Changing a minibinder against a Lacticaseibacillus hydrocarbon binding protein

The target is a hydrocarbon binding protein from Lacticaseibacillus.

Target sequence: MANSYKDLLNLSATGPLFGQLMLRDLLLPDLLGQETESITYWAGRSLARRLPVVEDDLTELFARVGFGILTPATSKRHQRMYTLSGTTVETRIANFEAPDFRIEAGFLAQSLQQELGCVVEAHETVDRHKKTITLTAVIDEKTPQPKTESHISLAEL

Starting binder sequence: MSYVLRRLARFLRYAIFVSSLPNFEDSPDYEFILDTARDFYQVAKNRGDEEGIEIAEELSEVLKEGDKEERIRRLRELLARAESQ

Structure prediction before any mutation:
Amino acid sequence: MANSYKDLLNLSATGPLFGQLMLRDLLLPDLLGQETESITYWAGRSLARRLPVVEDDLTELFARVGFGILTPATSKRHQRMYTLSGTTVETRIANFEAPDFRIEAGFLAQSLQQELGCVVEAHETVDRHKKTITLTAVIDEKTPQPKTESHISLAEL
Amino acid sequence: MSYVLRRLARFLRYAIFVSSLPNFEDSPDYEFILDTARDFYQVAKNRGDEEGIEIAEELSEVLKEGDKEERIRRLRELLARAESQ
Repeated sequence: MANSYKDLLNLSATGPLFGQLMLRDLLLPDLLGQETESITYWAGRSLARRLPVVEDDLTELFARVGFGILTPATSKRHQRMYTLSGTTVETRIANFEAPDFRIEAGFLAQSLQQELGCVVEAHETVDRHKKTITLTAVIDEKTPQPKTESHISLAEL
Repeated sequence: MSYVLRRLARFLRYAIFVSSLPNFEDSPDYEFILDTARDFYQVAKNRGDEEGIEIAEELSEVLKEGDKEERIRRLRELLARAESQ
């Protein structure tokens, strides 16, 4: 899988998608180095604090910011699971060996934590055959956290 | 390394990165990082992770250090402690 900037030019992707691949999958890791995975998860959590939406609005927000199509999946006790899919996700999985989806995981974790009022952590699992991501939010109901007092209403923007 | 210490180590790497940026105390991330350090204290307490408790307590104090170089030095010491377990 190509990790050089020159190899990116061989992709058929253009415009906004090409720009996202360049920034997310090449430039950002080059700037952040070995700490990329830690930094992007917590950066995603910080971003969600600035964009507080309820769970019902997460699908719309993910689509608008270009993370992908977020769909609730079968959940387990103390876990909420989501599938992240769509052209952006497929293209990133197809063209990079280890594309970083930790911003999305951190954003999901913080969004749920702020709504539920307890600690939430999340992680991502890549399905390279389906070219989708499973985001798994693990909920610690025993550890309270402040709930956000106001949410952005995407319908009113 | 314990569950708490692994999460603390990842968070410490983020905190070091943000601490290295200009105007850390004026950043919107400053309060987020302080709040998160307090969250780690509570998680460590709930799990009985004594080293995690000690690191999280000290982390809260280190984040209030006004001298950038001293703050980063102390954060790196906490990271080394978390990873040495």

All structures and outcomes described here are computed predictions, and none has been measured in an experiment.

What happens if the starting binder takes the changes Y14Q and E31D? Computed binding goes down sharply, and the variant cannot be placed reliably on the target. Y14, on the binder's first helix, lies against target I39, W42 and A43, whereas binder E31 has no steady partner. Losing the aromatic ring is therefore the likelier cause.

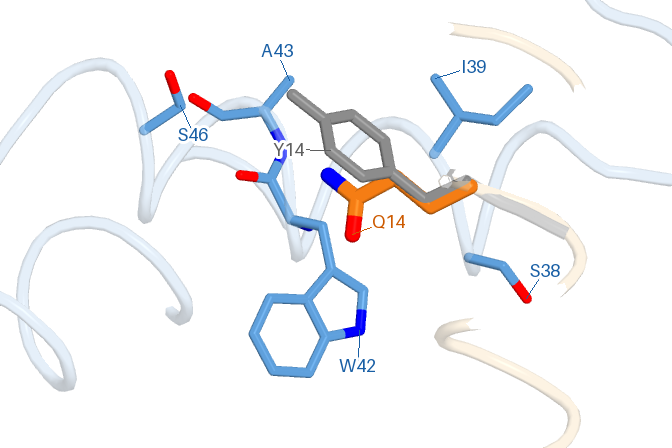
Y14Q laid onto the parent's pose, with the old side chain gray, the new one orange and target residues, including I39, W42 and A43, blue. In every panel, a dashed line is a polar contact in that particular model; the text counts only contacts that most of the models share.

How about D39S and Q42D, on the second helix? This variant is a far better predicted binder and becomes the parent sequence, the design on which further changes are made. Before, binder D39 rests against target Q145 and binder Q42 grazes target T143. Now both positions hydrogen bond to Q145, suggesting that these short polar side chains are well placed for its amide.

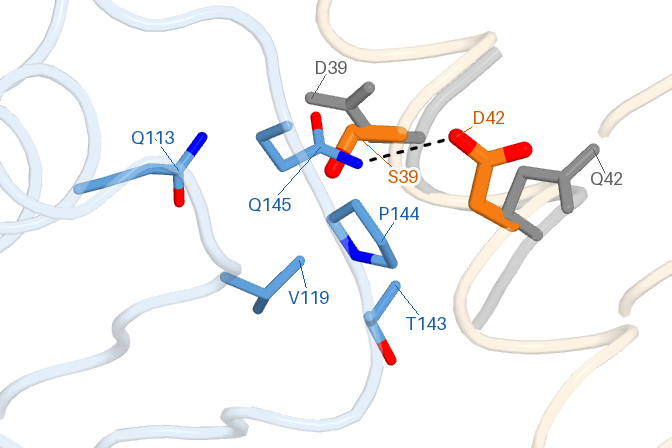
D39S and Q42D near target T143, P144 and Q145.

What do R7M, D29E, V43L and S60M do together? Computed binding goes up, and all four are carried forward. On the binder, M7 gives up a salt bridge to target E121, while E29 keeps the hydrogen bond to target S46 and the salt bridge to target R50. Position 43 trades packing on target V119 for light contact with target D140 and T143, and position 60 stays out of the interface. Binder R47 gains a salt bridge to D140, which may help, though no single change can take the credit.

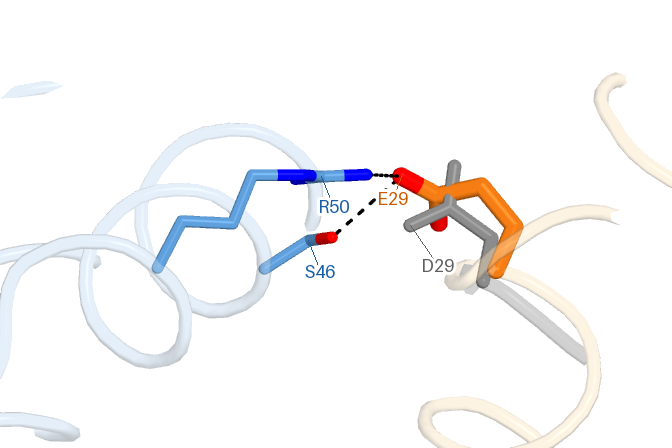
D29E beside target S46 and R50.

Where do F11Y and E29Q lead? The variant is predicted to bind much worse. Either ring at binder position 11 sits against target W42, but neutral Q29 only brushes target S46 and R50. The lost hydrogen bond and charge pair plausibly matter, although the added hydroxyl may also cost something.

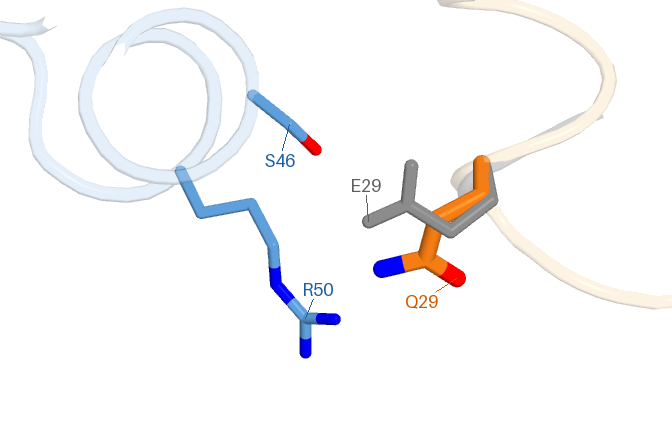
E29Q with target S46 and R50.

Suppose the changes are R13H, Y14N, E31Q and L43F: what then? The result is a far poorer predicted binder, with no dependable bound arrangement. In the parent sequence, E31 and L43 hardly reach the target, whereas R13 pairs with target E35 and Y14 covers target I39, W42 and A43. Suspicion falls mainly on those first-helix changes.

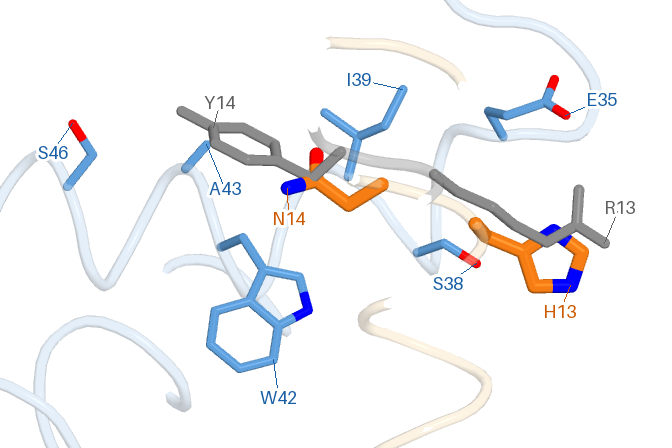
Y14N and R13H near target E35, I39 and W42.

How does the binder fare with M7Y and E29L? Computed binding goes down steeply. Compared with methionine, Y7 packs more fully and adds hydrogen bonds to target Y41 and R45. But L29 cannot make glutamate's polar links to target S46 and R50, and binder Y14 slips off target A43. These losses appear to outweigh the new contacts.

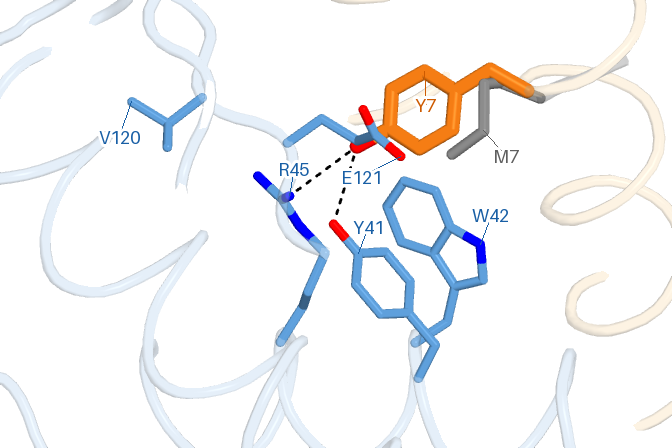
M7Y among target Y41, W42, R45 and E121.

What should we expect from F11N with E29D? This pair is predicted to bind far worse, and its placement is uncertain. Aspartate at binder position 29 already reaches target S46 and R50 in the starting design. That points toward F11N, which leaves a small amide where a hydrophobic ring met target W42.

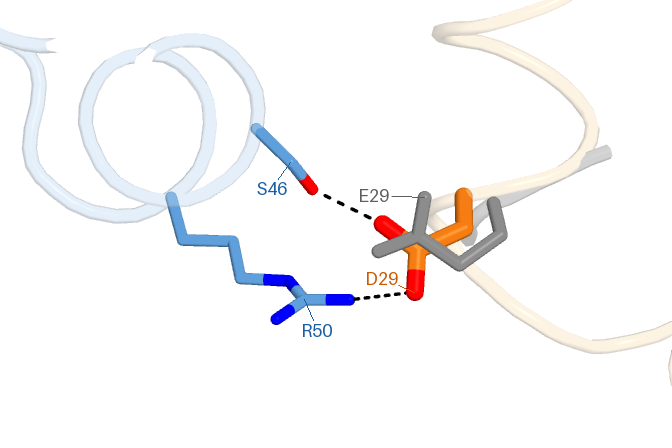
E29D next to target S46 and R50.

And F17R with R47H? The variant is a poorer predicted binder. Binder F17 packs against target L32 and I39; arginine keeps the I39 contact, bonds to the L32 backbone and pairs with target E35. Meanwhile, binder position 47 loses its salt bridge to target D140. Either that loss or the reduced hydrophobic packing could be responsible.

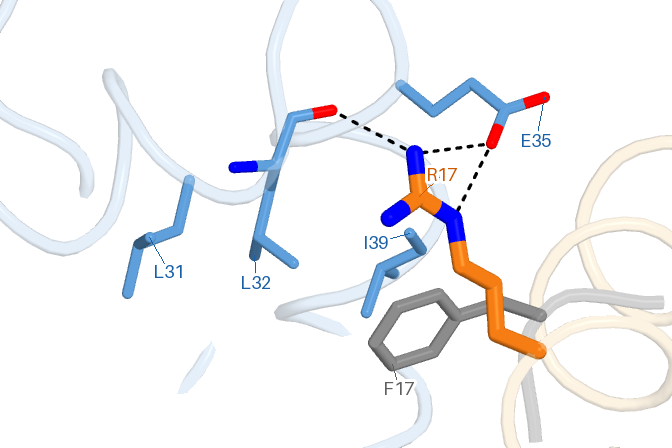
F17R near target L32, E35 and I39.

What if F32Q and T36Y move an aromatic ring along the second helix? Computed binding goes down. Binder Y36 keeps contact with target W42 and adds hydrogen bonds to target R45 and Q110. However, where F32 spans target R45, S46 and R49, glutamine retains only R49. The binder also shifts, breaking its D35 link to target R49 and its D42 link to target Q145, perhaps to accommodate the tyrosine.

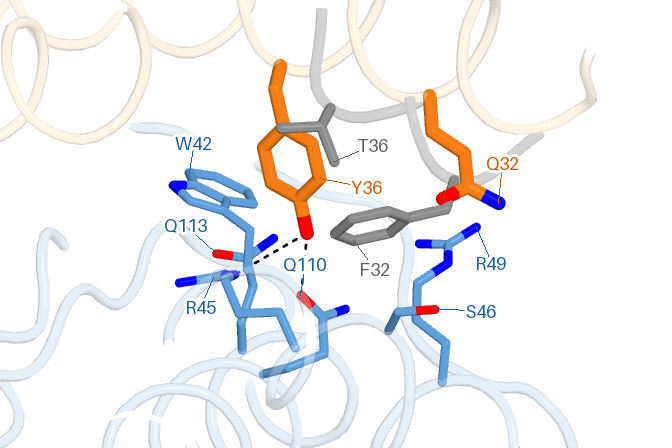
T36Y and F32Q with target W42, R45, R49 and Q110.

What comes of E29S, S39E, F40V and L75A? They give a much poorer predicted binder. S29 loses the bonds to target S46 and R50, and V40 no longer reaches target W42. Binder E39 swaps its hydrogen bond from target Q145 to Q113. Position 75 has no steady target contact, so any effect there is probably indirect. Losing the acid at 29 again accompanies a large drop.

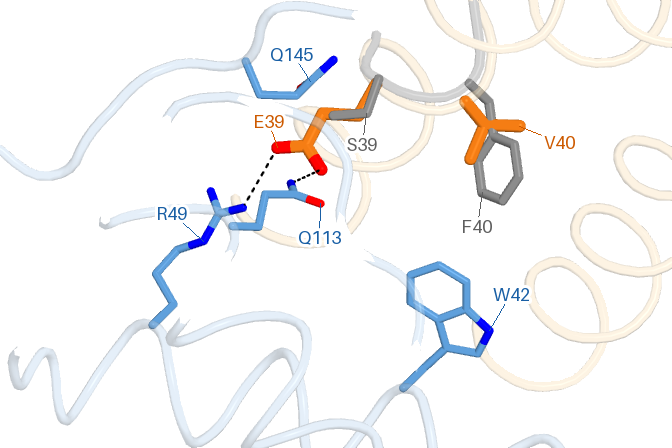
S39E and F40V near target W42, Q113 and Q145.

Which way do R10M and F11H move things? Computed binding goes down a long way. M10 removes a positive charge near target R102 and settles against target S38, Y41 and W42, while binder H11 still touches W42. The contacts do not explain the drop, though polar histidine may be a poor substitute for phenylalanine.

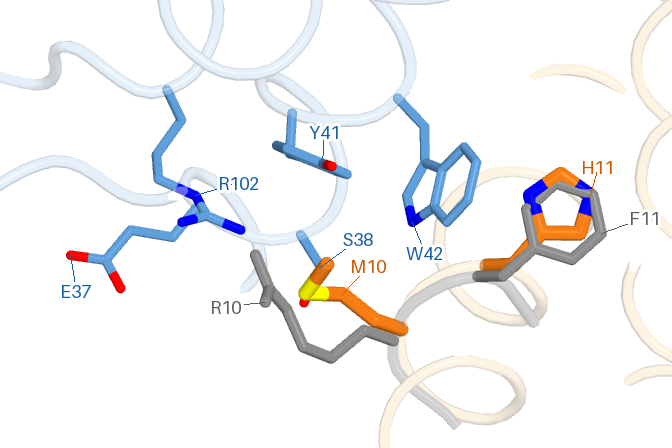
R10M and F11H beside target S38, Y41, W42 and R102.

What about combining F11Y, E31I, F32E and S39L? The variant is predicted to bind far worse, with no trustworthy model of its contacts. The changes alter the ring facing target W42, remove the ring lying across target R45 and R49, and take away a hydroxyl that bonds to target Q145. Their effects cannot be separated.

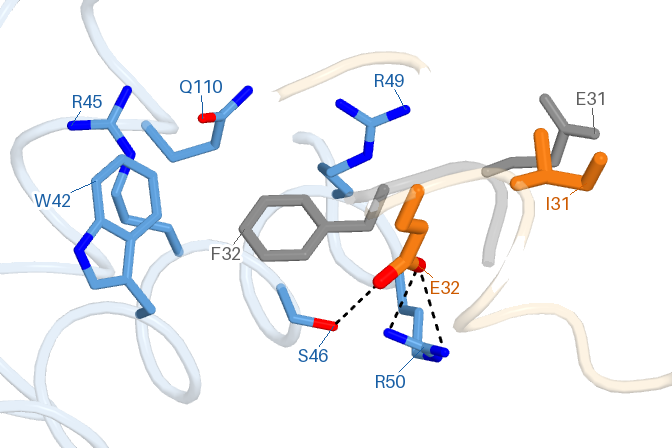
F32E and E31I near target R45, R49 and R50.

How do R13N, Y14A, E29D and N46T compare with the parent sequence? Computed binding goes down greatly, and no reliable complex emerges. Position 29 stays acidic, but the binder loses the arginine that pairs with target E35, the ring over target I39 and W42, and the amide that bonds to target T143. The result resembles the earlier removals of that ring.

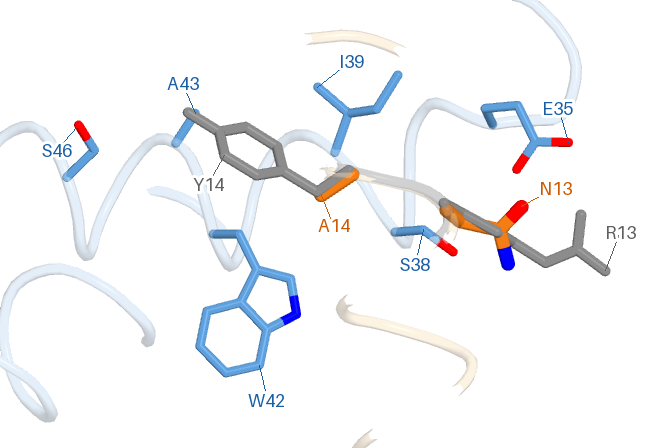
Y14A and R13N laid onto the parent's pose, near target E35, I39 and W42.

What follows from R10S and F40I? The variant is predicted to bind better and becomes the parent sequence. Binder R10 sits near the like charge of target R102; serine removes that likely repulsion and hydrogen bonds to target W42. I40 touches W42 less than phenylalanine does, but binder M7 now packs against target W42 and E121, and binder L43 against target V119. Charge relief and closer packing may both contribute.

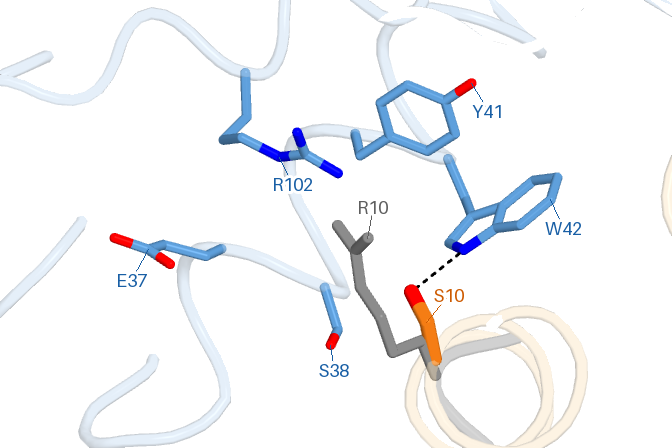
R10S with target W42 and R102.

Where do R13A, F17N, F32N and L43F leave us? With a far poorer predicted binder. A13 loses the salt bridge to target E35, and N17 hydrogen bonds to E35 but lets go of target L32. Binder N32 holds only target R49. F43 keeps leucine's partners, yet binder R47 parts from target D140. The lost packing and charge pairs probably add up.

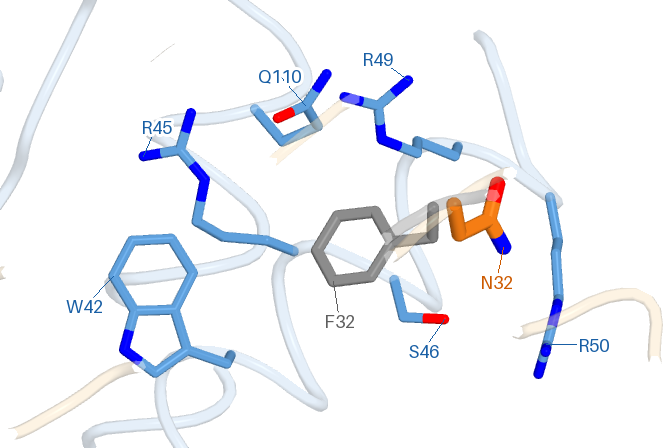
F32N beside target R45, S46 and R49.

What is the effect of Y14F, E31L, F32Y and N46Q? Computed binding goes down. On the binder, F14 keeps tyrosine's packing partners and L31 loses only a glancing contact. Y32 leaves target R45 and S46 to lie on target R49 and R50, and Q46 loses hydrogen bonds to target T143 and the K142 backbone. These last two changes seem the likelier causes.

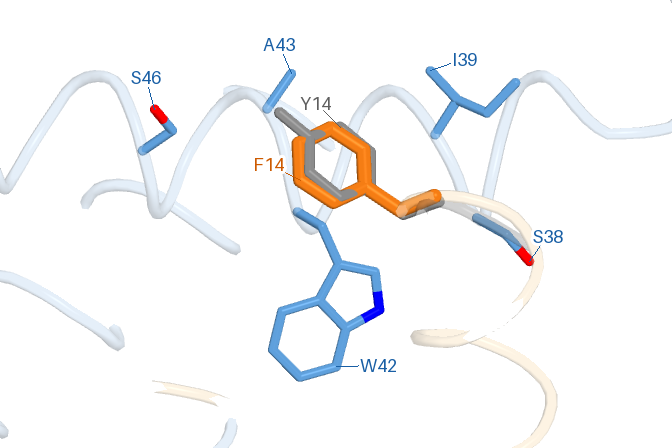
Y14F against target I39, W42 and A43.

And if the binder takes S10R, E29S, D42A and L43K? It is predicted to bind much worse. R10 restores the like charge near target R102, S29 gives up the bonds to target S46 and R50, and A42 loses the hydrogen bond to target Q145. Binder K43 pairs with target D140, but binder R47 loses that same partner, so there is probably little compensation.

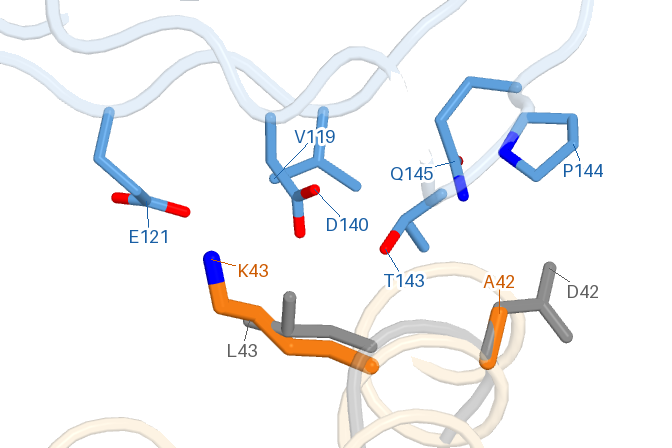
L43K and D42A near target V119, D140 and Q145.

The best design overall thus carries R7M, R10S, D29E, D39S, F40I, Q42D, V43L and S60M. It is a far better predicted binder than the start, with a confidently modelled interface.

Final binder sequence: MSYVLRMLASFLRYAIFVSSLPNFEDSPEYEFILDTARSIYDLAKNRGDEEGIEIAEELMEVLKEGDKEERIRRLRELLARAESQ

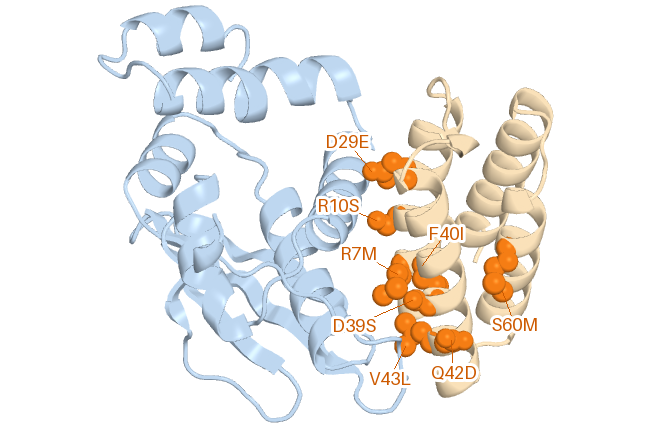
The final complex, with the target pale blue, the binder pale orange and side chains that differ from the start as orange spheres.

So what does this target want? On the binder's first helix, the predictions favor aromatic F11, Y14 and F17 over the hydrophobic patch of target L32, I39, W42 and A43. Beside them, binder R13 pairs with target E35, and a small, neutral serine suits position 10.

On the second helix, they favor an acid at 29 for target S46 and R50, phenylalanine at 32 across target R45 and R49, and short polar S39 and D42 for target Q145. Binder D35, N46 and R47 add polar links to target R49, T143 and D140, respectively.

Since the changes come in groups, each preference is an inference. Still, the predictions argue against neutralizing binder position 29, replacing the rings at 11, 14, 17 or 32 with small or more polar side chains, and placing a positive charge near target R102.